Reading the interface of a minibinder for a rosid TPR protein

A lone histidine sits among phenylalanines at this site on the target, transmembrane and TPR repeat-containing protein 1-like from rosids (possibly just one domain of it). The binder has 94 residues and three helices. All structures and binding effects here are computational predictions, with nothing measured.

Target: MDRCGEGEAVIKRLEDALQVAEEENKAKEARDVKLIMAQVQFLQKNVEDALNSYNELVKEDPKDFRPYFCRGMIYSLLDWNAEATEQFEKHRQLLLKKFEVDGYLRKPFSRVKVFGSDEN

Starting binder: DDDKDEFKEIIRELKKLYKNLKKEVIKELDKEDDEVDREFKIEIIEVNAILMRIFMKEVDDDGDDDDDDDGDDKIAIFTIMFFILNLLALLERR

Predicted complex (target, then binder):
């Protein structure tokens, strides 16, 4: 549960931004907004809605690394460790291809493996 | 015991990464000629900051009555990583 007023205002801003991106045919921007909206759904404890949103985002662009990471985190919190590990592995493969192995993301995301791996 | 300290160190590292990414995104705004794209990036940065304040304050608030002892640190880690992903999207080239 987010704070009253601010959370609703943020959702409205996201909905407006999505509408603008779709009207302007800016597919990447629309995906960016949809991903944040799914994150808000998860943070509001609407886990099924968030998973459905990430599933649709993967169907729309299977090479986007972000939904895989987000599903991996949700699966890890649900103790679905095999599923989480699979998602984190896919996320890592796609991330490395996208950023040419820049260093600044590897350390934090390698620690996410601890959540999924340690619960075996 | 030591696991709690490790999660807090991870949180500290993630907050530092978030700040560094935000600086990089702001630098790229100076290069953005398209007003619609610039406004979009600004909106995402502002939304990101509001969400981080809302959800990190709920986790890090000194509200002792809802004190964390289960997985609040894990949720905080996931929350910061969500916001990091949002900033990464803004650095991505088309």
């Amino acid at each position: 549960m987010d704070r009253c007023g601010e959370g609703e205002a943020v959702i409205k801003r996201l909905e407006d931004a999505l509408q603008v991106a779709e009207e302007e045919n800016k597919a990447k921007e629309a995906r960016d907004v949809k991903l944040i909206m799914a994150q808000v759904q998860f943070l509001q404890k609407n886990v099924e809605d968030a998973l459905n949103s990430y599933n649709e985002l993967v169907k729309e662009d299977p090479k986007d690394f972000r939904p895989y990471f987000c599903r991996g985190m949700i699966y890890s919190l649900l103790d679905w460790n095999a599923e989480a590990t699979e998602q984190f592995e896919k996320h890592r493969q796609l991330l490395l291809k996208k950023f040419e192995v820049d260093g600044y993301l590897r350390k934090p995301f390698s620690r996410v493996k601890v959540f999924g791996s340690d619960e075996n | 015991d030591d696991d709690k300290d490790e999660f807090k160190e991870i949180i500290r590292e993630l907050k530092k990464l978030y700040k560094n990414l935000k600086k990089e995104v702001i630098k790229e705004l100076d290069k953005e000629d398209d007003e619609v794209d610039r406004e979009f990036k600004i909106e995402i940065i502002e939304v990101n900051a509001i969400l981080m304040r809302i959800f990190m304050k709920e986790v890090d608030d000194d509200g002792d009555d809802d004190d964390d002892d289960d997985g609040d640190d894990k949720i905080a880690i996931f929350t910061i990583m969500f916001f990091i992903l949002n900033l990464l999207a803004l650095l991505e080239r088309r």

Each round is compared with the parent sequence, the best design up to that point. Residues are the binder's unless marked as the target's.

Round 1 is K74R+T79V+L85Q, in helix 3. K74 has no steady partner, T79 touches target L43, and L85 lies against target F65 and F69. Following these substitutions, the binder is predicted to bind more strongly, and all three carry forward. R74 hydrogen-bonds to target S76, and V79 keeps the old contact. Q85 retains both rings while hydrogen-bonding to target H91, the histidine, and the R66 backbone. The added hydrogen bonds plausibly help.

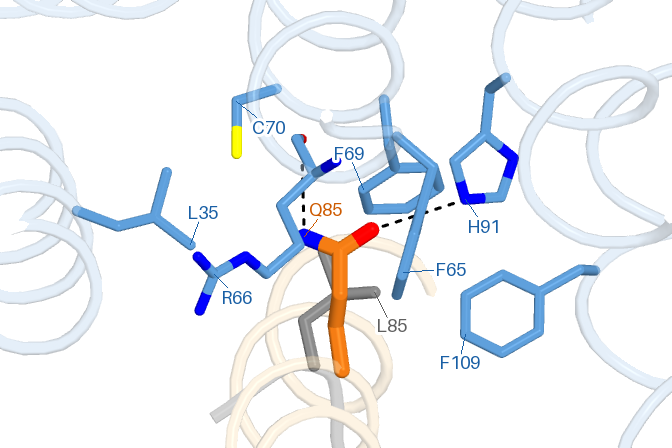
L85Q near target F65, R66, F69 and H91, with the old side chain gray, the new one orange and target residues blue. Here and below, any dashes link polar atoms that lie close in one sampled model; the discussion ignores those that don't recur across predictions.

Round 2 tries Q85N+N86T+L88Y. Q85 holds those hydrogen bonds, N86 touches target I36 and hydrogen-bonds to Q39, and L88 meets target L105 and F109. The set greatly impairs predicted binding and is dropped. N85 keeps only target F65, T86 grazes target I36, and Y88 shifts to target F65, L95, K98 and F99. Asparagine may be too short to replace glutamine, though nothing isolates that effect.

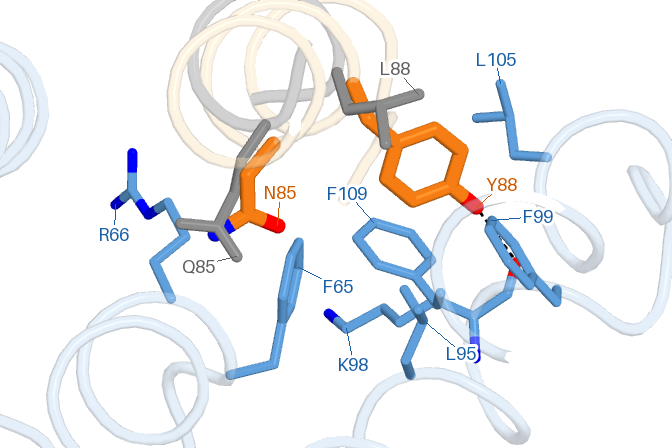
Q85N and L88Y among target F65, R66, K98, F99 and L105.

Round 3 brings I10Q+L17Q+A89V. In helix 1, I10 touches target R111 and L17 target P108, while A89 meets target R66. For modelled binding the combination is beneficial, and it becomes the parent sequence. Q10 makes only light contact, Q17 keeps the proline, and V89 adds target F65. E6 also gains salt bridges to target R111 and K113. Either fuller packing or those charge pairs could be responsible.

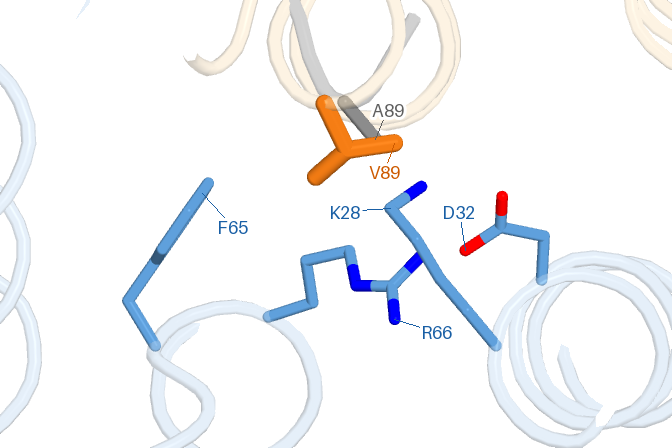
A89V beside target F65 and R66.

Round 4 is E43M+V47L+L51Q, in helix 2. E43 forms a salt bridge with target R13, V47 rests on target R13 and L14, and L51 on target V10 and V40. For this variant, binding probably deteriorates sharply, so it is discarded. M43 touches target A17, L47 adds target V10, and Q51 loses target V40. Giving up a charge pair and putting an amide against valine both look costly.

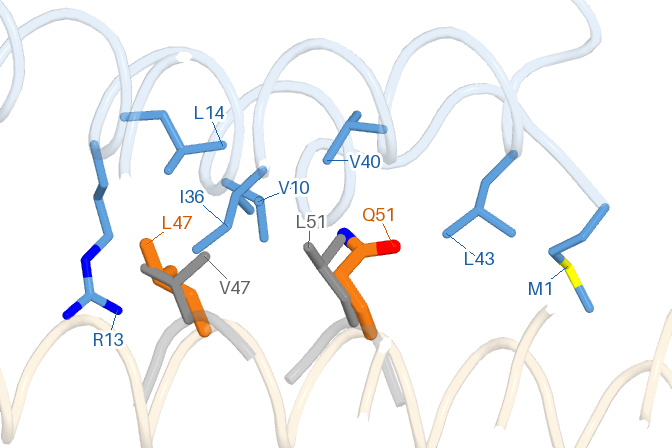
V47L and L51Q facing target V10, R13, L14 and V40.

Round 5 tests E58I+L91E+E92Q. E58 sits near the like-charged target D2, L91 touches target L105, and E92 brushes target K28 and K98. Predicted affinity roughly matches the parent sequence, which stays. I58 and Q92 have no steady partners, and E91 meets target Y104. These contacts appear marginal, or their changes cancel.

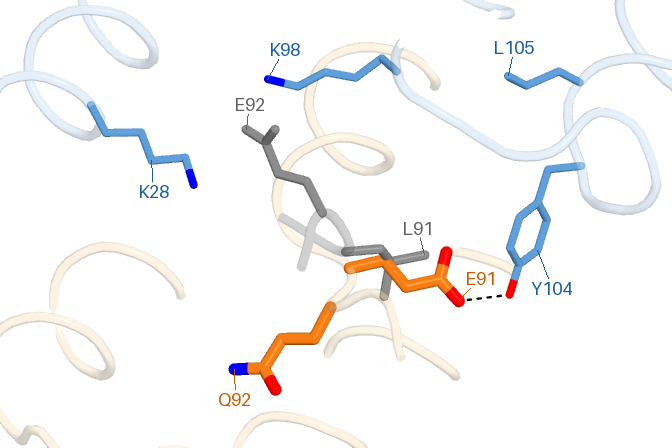
L91E and E92Q near target K28, K98, Y104 and L105.

Round 6 is Q17L+I75F+V89I. Q17 touches target P108, I75 target L77, and V89 target F65 and R66. With these in place the binder is expected to bind more weakly, and none is kept. L17 retains the proline, but F75 only grazes target F42 and L43, and I89 loses target F65. The larger side chains seem to fit less well.

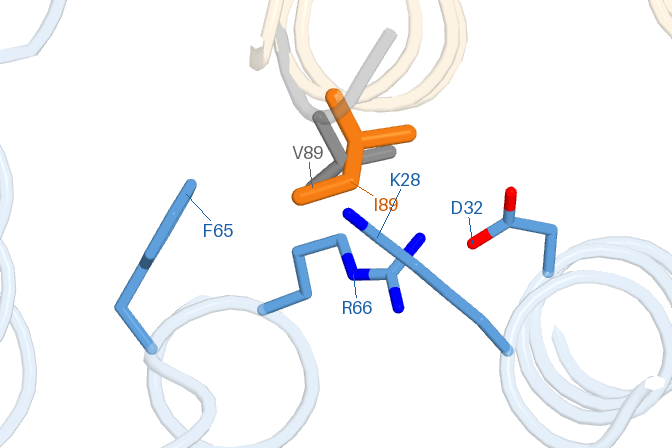
V89I next to target F65 and R66.

Round 7 pairs D37V+N86T. D37 forms a salt bridge with target K26 but lies near target E29, and N86 contacts target I36 and Q39. The pair improves predicted binding and joins the parent sequence. V37 packs against target K26 and E29, while T86 keeps target I36 without the hydrogen bond. Relieving acid-acid repulsion may outweigh the lost salt bridge. N86T also featured in round 2, so it does not ensure a gain.

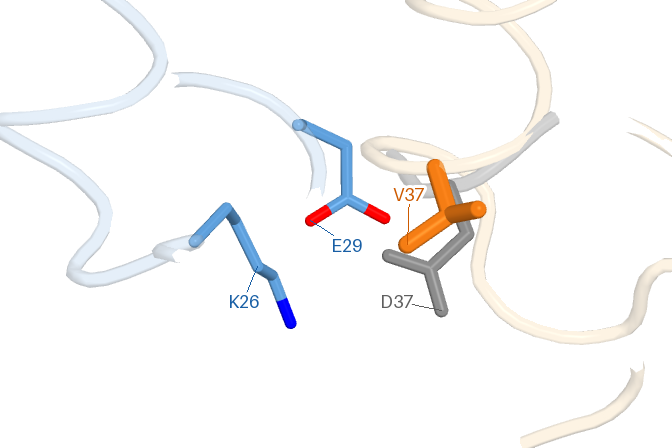
D37V beside target K26 and E29.

Round 8 is V36T+F40L. V36 touches target E24 and K26, and F40 covers target A17, A21, E29 and V33. The computed effect on binding is about neutral, and the parent sequence stands. T36 keeps both partners. L40 trades target V33 for V20 and K26, and I44 picks up that valine, suggesting the ring is replaceable.

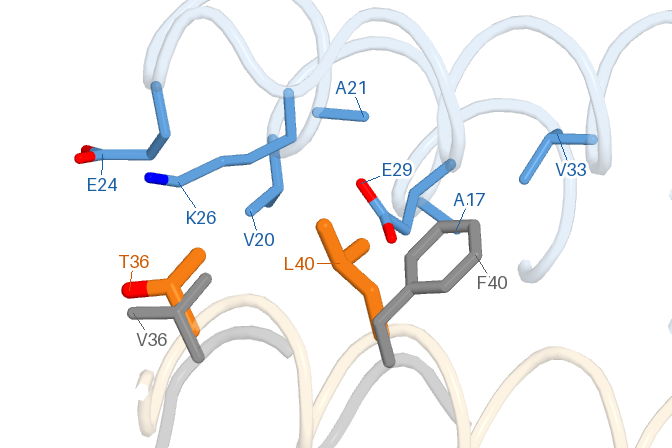
V36T and F40L near target A17, V20, A21, E24, K26 and E29.

Round 9 tries L14F+F78D+E92P. L14 grazes target P108, and F78 nestles among target F69, M73, S76, L77, F88, V114 and F115. E92 now forms salt bridges with target K28 and K98. Binding probably deteriorates a great deal, and the variant is rejected. F14 and P92 have no steady contacts, and D78 keeps only target F69 and M73. A small acid in a greasy pocket is the leading suspect, alongside the lost salt bridges.

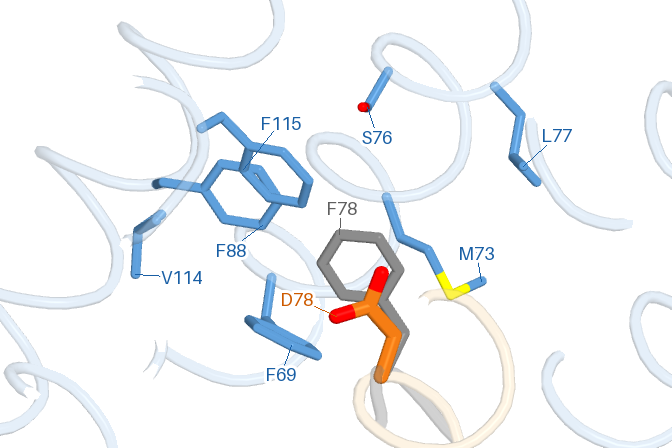
F78D among target F69, M73, L77, F88, V114 and F115.

Round 10 is F40A+M81F. F40 covers its helical patch, and M81 meets target F69, F109, V112 and F115. Modelled affinity is about level with the parent sequence, so neither is adopted. A40 keeps only target E29, while F81 touches target F69, H91 and F115. Unless F81 compensates, bulk at position 40 seems to matter little.

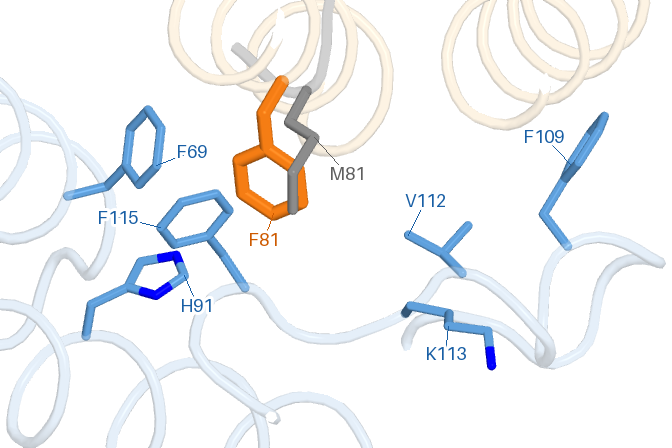
M81F near target F69, H91, F109, V112 and F115.

Round 11 combines E6R+F40L+L88M. E6 pairs with target K113, F40 sits as before, and L88 touches target F99 and L105. The variant is predicted to bind about as strongly, leaving the parent sequence in place. R6 barely reaches the lysine, L40 repeats its round 8 contacts, and M88 moves to target F65 and P108. That salt bridge looks dispensable.

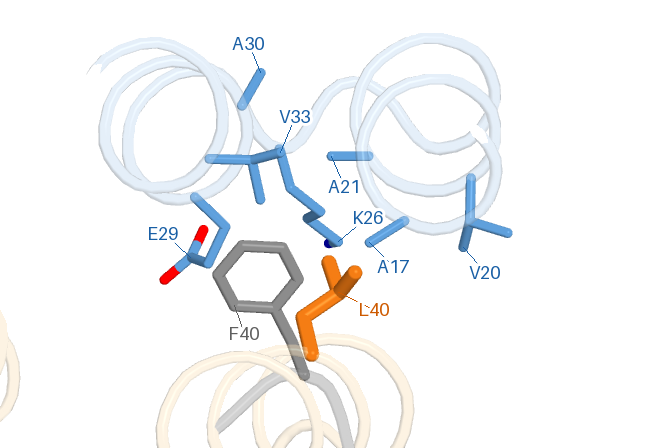
F40L facing target A17, V20, A21, K26 and E29.

Round 12 is V47I+K57Q+E58R. V47 rests on target R13 and L14, and the other two have no steady partners. The set severely impairs modelled binding and is dropped. The binder docks differently, with I47 and Q57 lacking steady contacts and R58 pairing with target D79. Position 47 may be cramped, but the contacts cannot say what triggers the move.

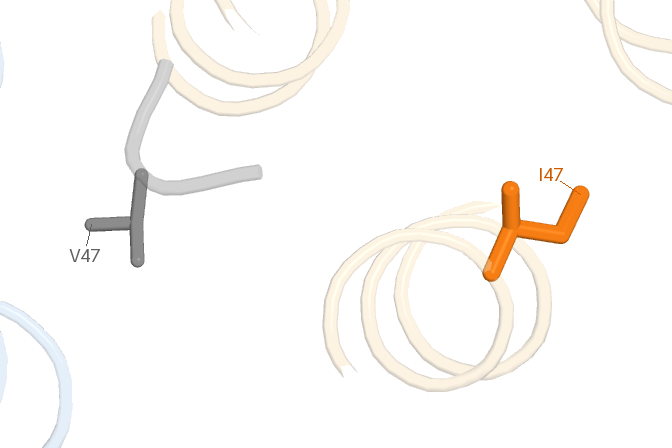
V47I with the old binder laid onto the new pose, where no target residue is close enough to draw.

Round 13 tests I75D+Q85I+R94I. I75 touches target L77, Q85 meets target F65, F69, F109 and H91, and R94 lies near the like-charged target K26. For predicted binding this is strongly detrimental, and nothing carries forward. No reliable pose emerges, so new contacts cannot be read. Aspartate would suit a leucine neighbor poorly, and isoleucine's side chain cannot hydrogen-bond to histidine.

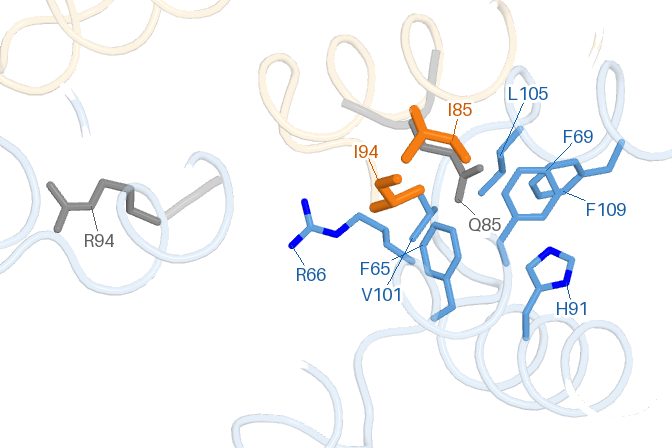
Q85I and R94I, with target F65, F69, H91 and F109 among the residues drawn.

Round 14 is F40L+F82S+L88M. F40 and L88 start as in round 11, and F82 lies against target L35, I36, Q39 and C70. Binding probably persists about unchanged, and the parent sequence is retained. L40 behaves as before, and M88 meets target L105 and F109. S82 touches target F69 and hydrogen-bonds to Q39, perhaps offsetting the lost ring.

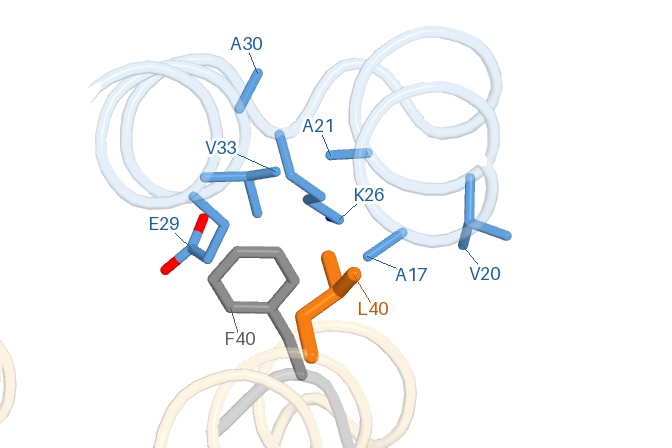
F40L against target A17, V20, A21, K26 and E29.

Round 15 brings E24R+V37E+F82I. E24 grazes target Y104, V37 touches target K26 and E29, and F82 sits as just described. Predicted affinity falls far below the parent sequence, which stays. R24 still grazes the tyrosine, I82 meets target Q39, F69 and M73, and E37 puts an acid back beside target E29. Repulsion would agree with round 7, although branched I82 could also contribute.

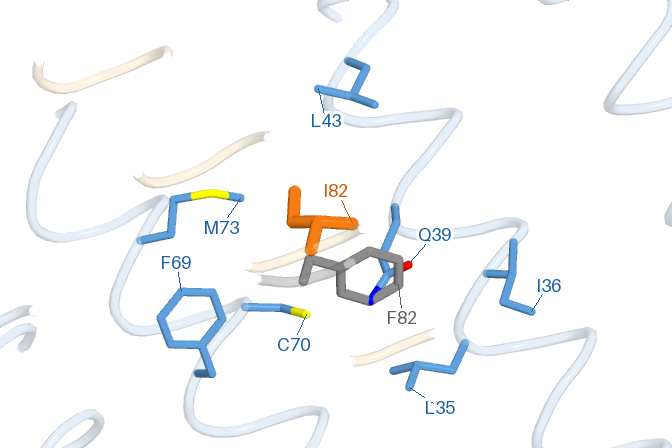
F82I among target L35, I36, Q39, F69, C70 and M73.

Round 16 is E43A+F83L+E92R. E43 pairs with target R13, F83 brushes target L43, and E92 pairs with target K28 and K98. Following these substitutions, the binder is expected to bind more weakly, so they are left out. A43 and L83 have no steady partners, and R92 turns to target Y104. Losing salt bridges at both places is the likely cost.

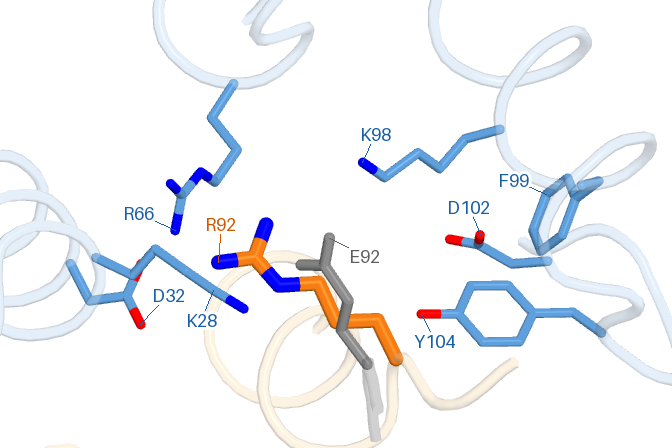
E92R near target K28, K98 and Y104.

The overall best is the round 7 design, carrying I10Q+L17Q+D37V+K74R+T79V+L85Q+N86T+A89V. It has a confidently modelled interface and far better predicted binding than the start.

Final binder: DDDKDEFKEQIRELKKQYKNLKKEVIKELDKEDDEVVREFKIEIIEVNAILMRIFMKEVDDDGDDDDDDDGDDRIAIFVIMFFIQTLLVLLERR

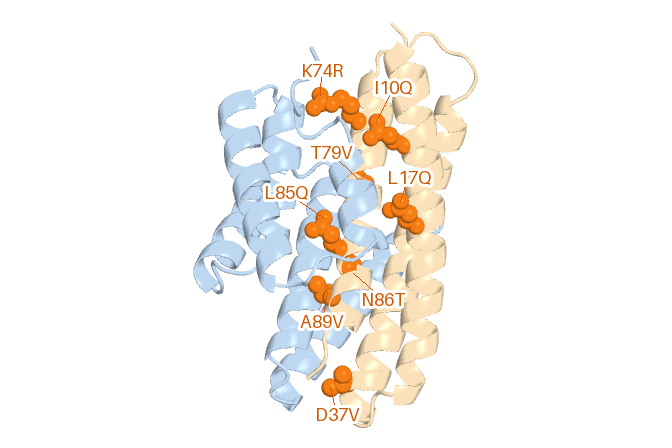
The final complex, with the target pale blue, the binder pale orange and side chains that differ from the start as orange spheres.

Since substitutions always come in groups, advice on single positions is inference. In helix 3, the predictions favor a large hydrophobe at 78 for the pocket around target F69 and M73, and glutamine at 85 to reach target H91. They also favor isoleucine at 75 and valine at 89. In helix 2, they favor uncharged valine at 37, an acid at 43 for target R13, and V47 and L51 against target L14 and V10. An acid at 92 suits the target's lysines, though its value is less certain.

Positions 6 and 40 look forgiving, 88 tolerates methionine, and 82 tolerates serine. The predictions argue against acids at 37, 75 and 78, a shorter or nonpolar residue at 85, and extra bulk at 47.